The problem at this site on the DUF397 domain-containing protein from Nocardia is that greasy and charged side chains sit close together. A binder has to cover valines and a methionine while accommodating the aspartates and lysine beside them.

Target: MTPTIRPRWTISSHSGGNGGECVEVDLVSDPVRIRDTKFQRNPRNKGKAQPQIAVPANLWPEVCNLAVSMVSRQVSDALSVTIHPDGSATFSGRQATLFYTPAEMDAFAKGVVDGEFDLS

Starting binder: NPHSKRRKEYIRREIKLIEKKLEWLREIYARLASRGFSSPRMKELARALRERIKELQKELEELKKLA

Structure prediction before any mutation:
């Protein structure tokens, strides 16, 4: 019998060669968690807890759809998606705000289309 | 008239931004279509993309009347 082991953090297979500049998503936990791989690249952040946004599982499909369709929305009291004119995005949660470049959002959207960020 | 010229330059910039958004959304829609619309999630996403593309096409048409 082969045990099923899933990494906690998923990145899009479309993330480019700049390495570590990705939307990174914990699809294993409830709530879903999003974090920014760029945070750990700054040596001043060594030892600091990496900021995360929690997304209740029932809202995750809406967040994905907003990112893919380039639609800004206050998803809940504690969660909003803002798409900027250049295709970059800001995800705002209770305790963190994360910014993603147009390239990171492009890779994330392609991953969503491919089913890489499905909960099931 | 410098006011009219400046206003038209602003409108032309807005047009270019919307055209880039439409180009990207159409590429994403094509990617979704190449994978098929087999699941409720994919059908929902296709509807959201079509609605957004239609919305931006309408906004683009209105801005082009002002340029």
């Amino acid at each position: 019998m082969t045990p099923t082991i899933r990494p906690r953090w998923t990145i899009s297979s479309h993330s480019g060669g700049n390495g570590g500049e990705c939307v990174e998503v914990d699809l294993v936990s409830d709530p879903v968690r999003i974090r920014d791989t760029k945070f750990q690249r700054n040596p001043r952040n060594k030892g600091k807890a990496q900021p995360q946004i929690a997304v209740p599982a029932n809202l995750w499909p809406e967040v994905c759809n907003l990112a893919v369709s380039m639609v800004s929305r206050q998803v809940s009291d504690a969660l909003s998606v803002t798409i900027h004119p250049d295709g970059s995005a800001t995800f705002s949660g209770r305790q963190a705000t994360l910014f993603y470049t147009p390239a990171e959002m492009d890779a994330f959207a392609k991953g969503v289309v491919d089913g890489e960020f499905d909960l099931s | 008239n410098p006011h009219s010229k400046r206003r038209k330059e602003y409108i032309r910039r807005e047009i270019k931004l919307i055209e880039k958004k439409l180009e990207w959304l159409r590429e994403i829609y094509a990617r979704l279509a190449s994978r098929g619309f087999s699941s409720p999630r994919m059908k929902e996403l296709a509807r959201a993309l079509r609605e957004r593309i239609k919305e931006l096409q309408k906004e683009l048409e209105e801005l082009k009347k002002l340029a």

The binder's first helix faces target M70 and the stretch from D106 to D114, while its second lies along target N65 to V71. All structures and binding effects here are model predictions, not experimental results. Each mutant is built on the baseline, the best design so far, and its mutations are kept only if it beats that design.

## Mutant 1

Changing K to L at position 21, R to L at 31 and E to K at 44 is predicted to be deleterious. The binder shifts pose, and none of the new residues holds a steady contact. Binder K21 had rested on target M70, and binder R31 had paired with target D114, a salt bridge leucine cannot make.

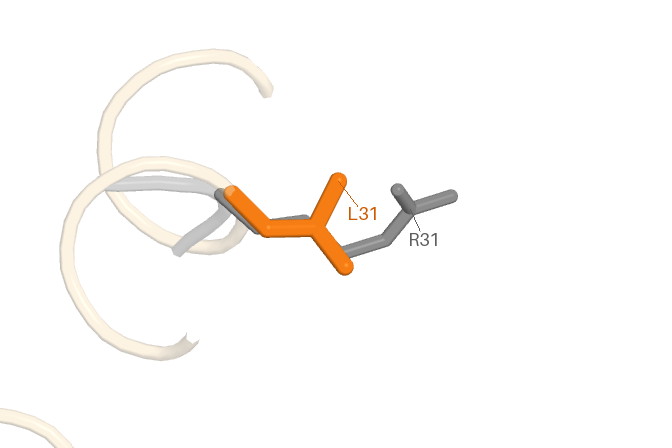
R to L at 31, with the old binder overlaid on the new pose and no target residue in range (close-ups show old side chains gray, new ones orange and target residues blue). Only one of the repeated predictions is pictured each time, with dashes for its possible hydrogen bonds; only those that persist from model to model count as bonds in the text.

## Mutant 2

With R to Y at position 31, R to S at 35 and L to N at 49, the model finds binding much less likely. Binder Y31 hydrogen-bonds to target H14 and D114, and binder N49 to the backbone of target V68, but S35 loses contact. Neutral hydrogen bonds probably cannot replace the arginines' salt bridges to D114 and the leucine's packing.

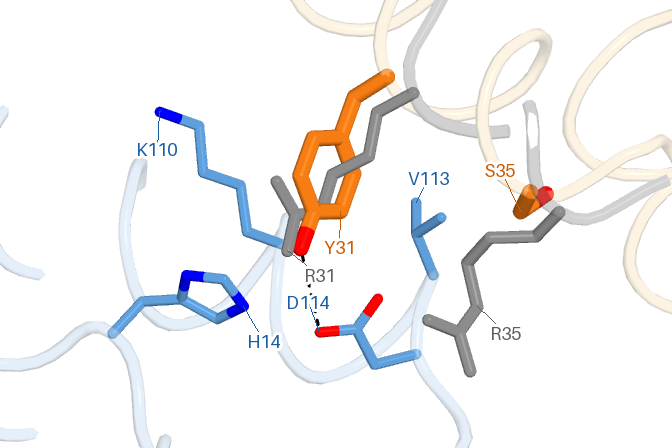
R to Y at 31 and R to S at 35, beside target H14, K110, V113 and D114.

## Mutant 3

R to S at position 41 and M to I at 42 are expected to hurt badly. Binder R41 had reached target D118 and the V112 backbone, while binder M42 only grazed target V113. Neither replacement engages the target, and either could be responsible.

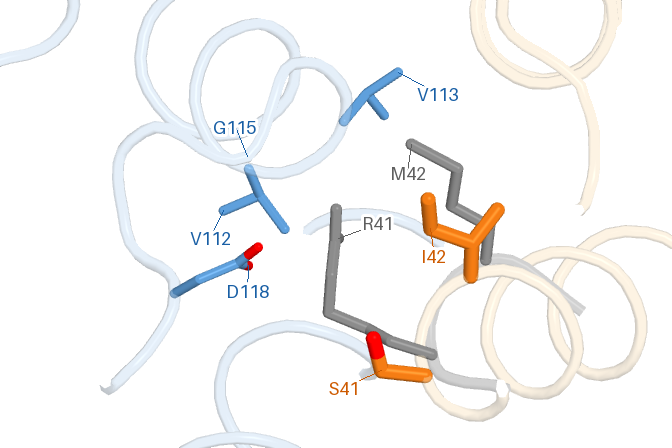
R to S at 41 and M to I at 42, near target V112, V113 and D118.

## Mutant 4

For W to H at position 24 with R to K at 52, the predicted effect is positive, making this the baseline. Binder H24 keeps tryptophan's hydrogen bond to target D106 and its contact with M70, but releases V68 and A109. Binder I28 now packs against target A109, so the smaller ring may let the helix settle differently. Binder K52 merely brushes target S69 to V71, where arginine had hydrogen-bonded to the backbone.

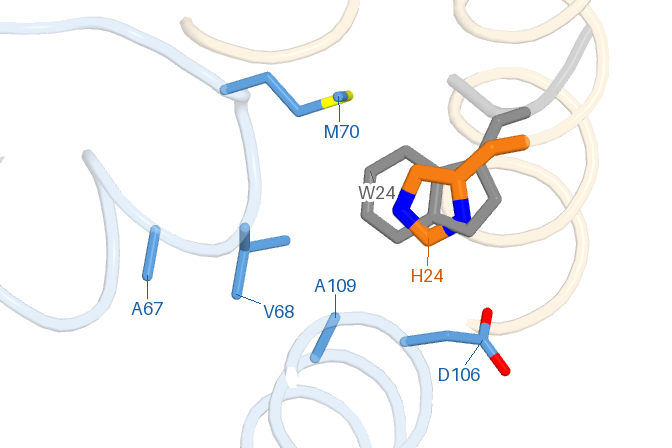
W to H at 24, among target V68, M70, D106 and A109.

## Mutant 5

E to R at position 27, R to M at 35 and A to I at 48 have a strongly negative predicted effect. The model cannot place the binder reliably. Losing the salt bridges from binder E27 to target K110 and binder R35 to target D114 may outweigh relieving E27's repulsion with target D106.

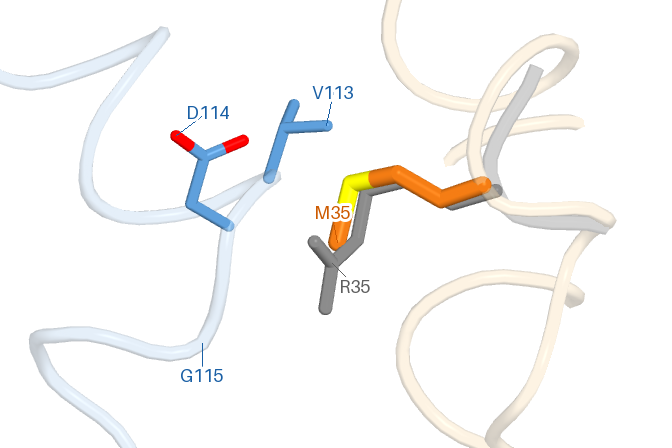
R to M at 35, overlaid on the earlier pose near target V113, D114 and G115.

## Mutant 6

Pairing K to R at position 8 with K to F at 21 is predicted to be highly deleterious. Position 8 stays outside the interface. Binder F21 keeps lysine's contacts with target M70 and P85 and adds G87, while binder L25 leaves target S69. The ring may nudge the helix, but these contacts hardly explain so large a penalty.

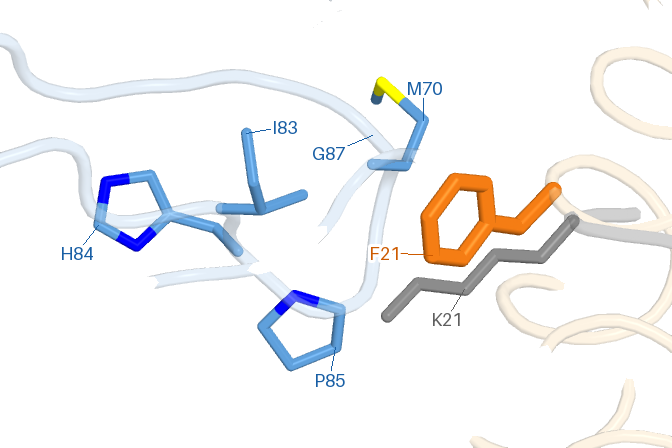
K to F at 21, next to target M70, P85 and G87.

## Mutant 7

K to P at position 5, K to L at 21 and R to T at 41 are predicted to be beneficial, and all three join the baseline. Binder L21 offers target M70 a fully nonpolar partner, though lysine's contact with P85 goes. Binder K52 gains a hydrogen bond to the M70 backbone as H24 leaves that residue. Binder P5 and T41 make no steady target contacts.

In the outgoing baseline, R41 lay against target P61 rather than D118, perhaps making it cheaper to replace than in mutant 3. Leucine at 21 also appeared in mutant 1, so the benefit cannot be pinned on it alone.

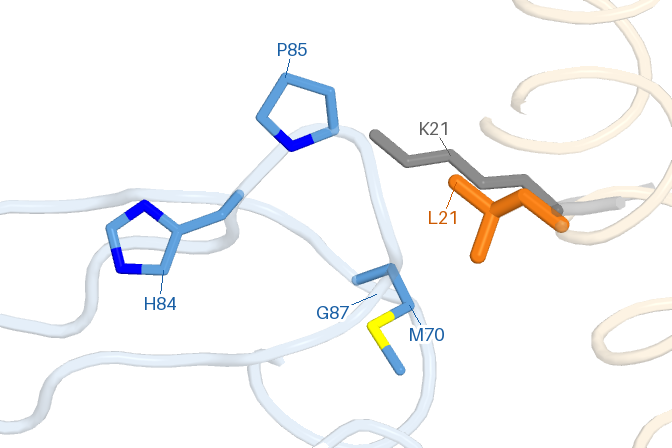
K to L at 21, with target M70, H84, P85 and G87.

## Mutant 8

After L to N at position 17, H to K at 24 and L to H at 49, the design is far less likely to bind, by the model. No dependable pose emerges. Binder H24's hydrogen bond to target D106 is disturbed, and polar groups replace leucines that covered target D86 and V68, plausibly costing nonpolar packing.

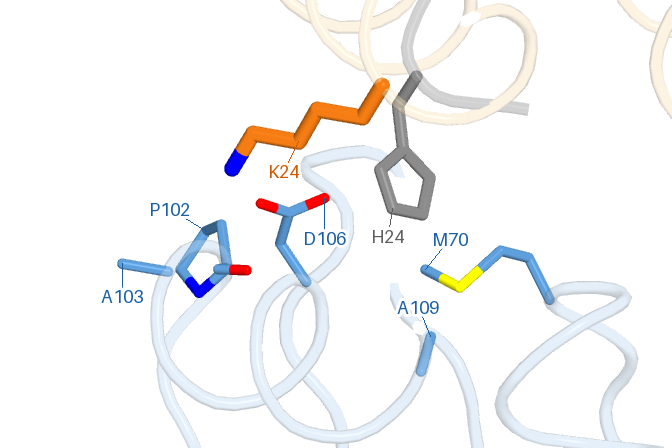
H to K at 24, near target M70, D106 and A109.

## Mutant 9

L to I at position 21, H to F at 24 and R to L at 35 are expected to hurt greatly. The pose changes and all three positions disengage. Phenylalanine and leucine cannot donate the side-chain hydrogen bonds that target D106 and D114 had received, which may explain the move.

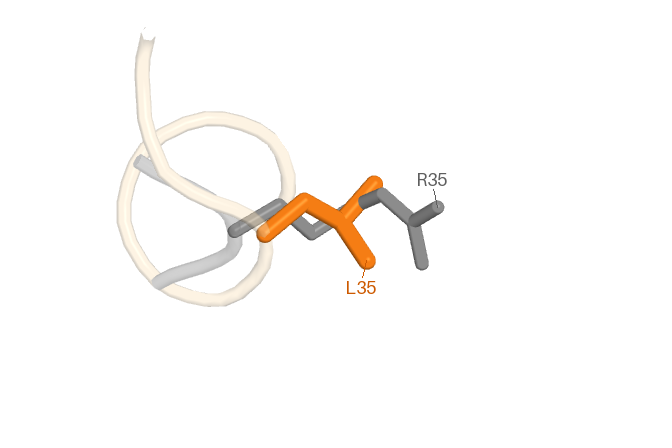
R to L at 35, with the old binder overlaid on the new pose and no target residue nearby.

## Mutant 10

The predicted effect of R to Y at position 31 and L to V at 32 is sharply negative. Both let go of target V113, the salt bridge from 31 to target D114 disappears, and binder L21, H24 and L25 lose contacts too. Tyrosine did reach the target in mutant 2, so the shorter valine may share the blame.

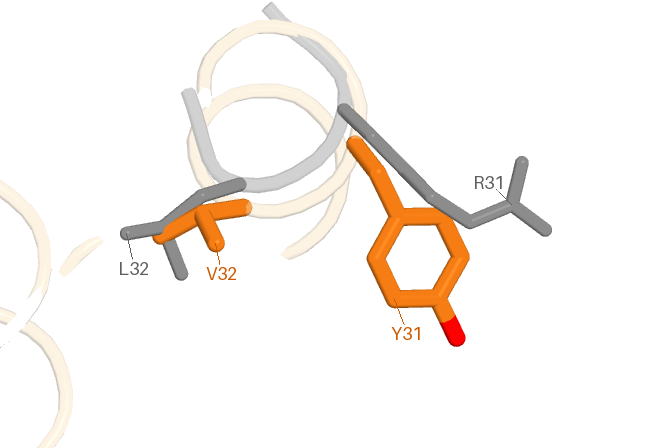
R to Y at 31 and L to V at 32, with the old binder overlaid on the new pose and no target residue in range.

## Mutant 11

Combining L to M at position 17, L to H at 32 and L to F at 45 makes binding much less likely, by the model. The binder's placement becomes uncertain. Histidine is probably a poor partner for target V113, and phenylalanine may crowd leucine's spot on target N65 and V68.

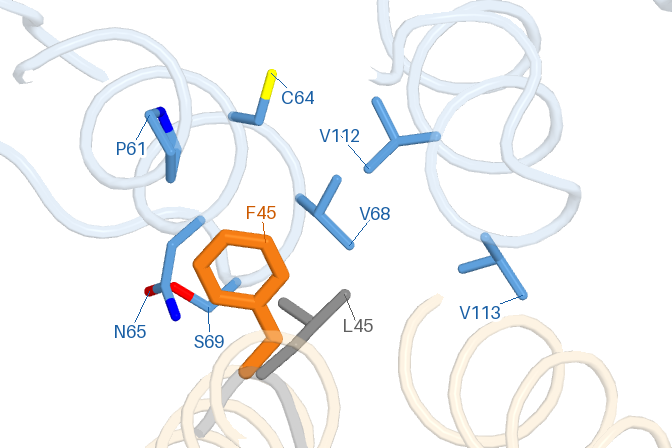
L to F at 45, overlaid on the earlier pose near target N65, V68 and S69.

## Mutant 12

L to M at position 25, R to K at 31 and L to Q at 49 are predicted to be very deleterious. No convincing complex forms. Lysine keeps the charge but lacks the broad guanidinium group of binder R31, which engaged target H14 and D114. Altered packing along target V68 to M70 could matter as much.

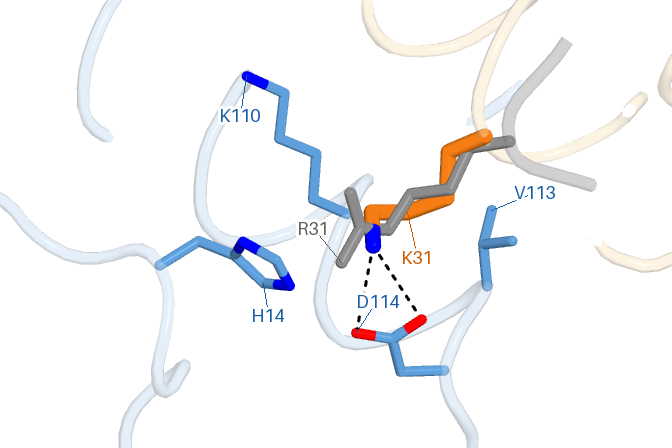
R to K at 31, with target H14, K110, V113 and D114.

## Mutant 13

Expect E to R at position 44, A to L at 48 and L to I at 49 to hurt severely. The pose is unresolved. Binder E44 and A48 only skimmed target N65, so their replacements may not fit, and branched isoleucine may not reproduce L49's packing on target V68 and S69.

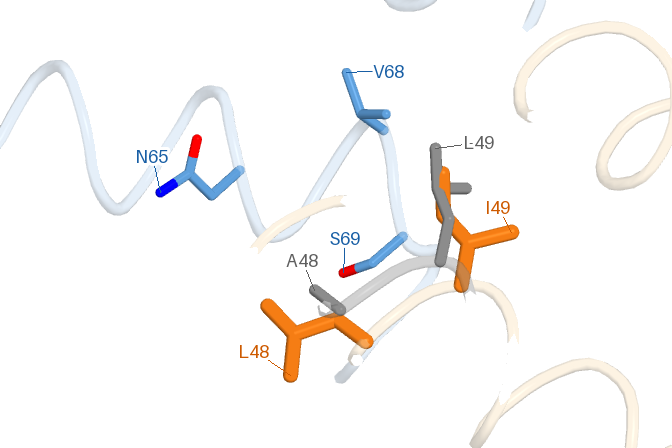
L to I at 49 and A to L at 48, facing target N65, V68 and S69.

## Mutant 14

L to Q at position 25, R to E at 35 and L to M at 45 give a large negative predicted effect. The model settles on no pose. Glutamate would put like charge against target D114, and both leucines had packed along target N65 to M70.

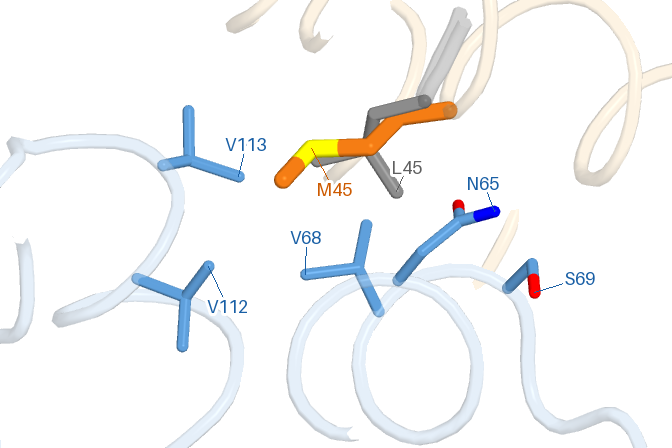
L to M at 45, near target N65, V68 and V112.

## Mutant 15

With L to I at position 17, L to F at 45 and K to E at 52, predicted binding is far less likely. The binder relocates: F45 sits on target I11, G16 and C22, I17 on target V28, and E52 pairs with target K38. Glutamate cannot donate lysine's hydrogen bond to the target M70 backbone, which may encourage the move.

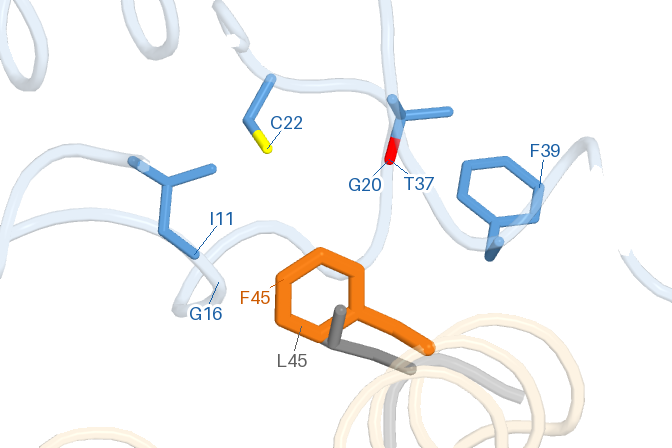
L to F at 45, with the old binder overlaid on the new pose near target I11, G16 and C22.

## Mutant 16

R to H at position 31 and R to M at 35 are expected to hurt substantially. The pose changes and neither residue touches the target steadily. Only these arginines are mutated, which supports their joint importance at target V113 and D114.

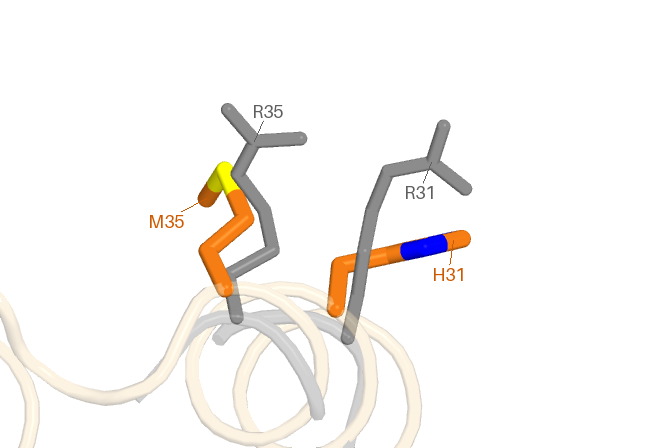
R to H at 31 and R to M at 35, with the old binder overlaid on the new pose and no target residue nearby.

## What this target wants

Mutant 7 is the best design, with a confidently predicted interface. It differs from the start by P5, L21, H24, T41 and K52.

Final binder: NPHSPRRKEYIRREIKLIEKLLEHLREIYARLASRGFSSPTMKELARALREKIKELQKELEELKKLA

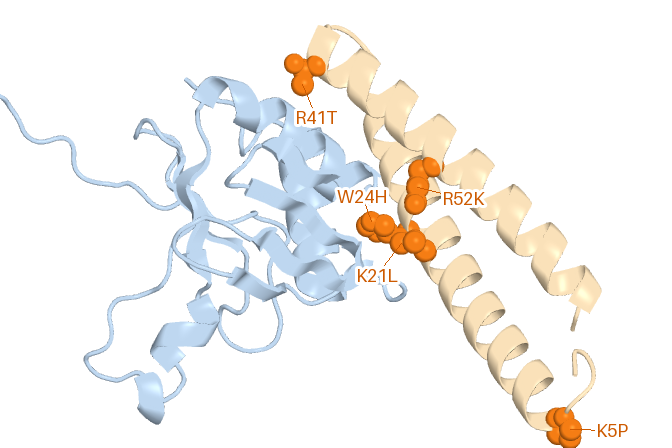
The final complex, with the target pale blue, the binder pale orange and mutated side chains as orange spheres.

The predictions favor arginines at binder positions 31 and 35, whose stems cover target V113 while their charged tips meet D114. They also favor a compact hydrogen-bond donor at 24 for target D106, and retain binder E27 opposite target K110 and K52 at the target M70 backbone.

Elsewhere they favor aliphatic packing: binder L21 and L25 on target M70, I28 on A109, L32 on V113, and L45 and L49 on V68. Avoid removing positive charge near D114, putting polar groups at these packing positions, or adding aromatic bulk at 21 and 45. Because every mutant combines mutations, these single-position preferences remain inferences.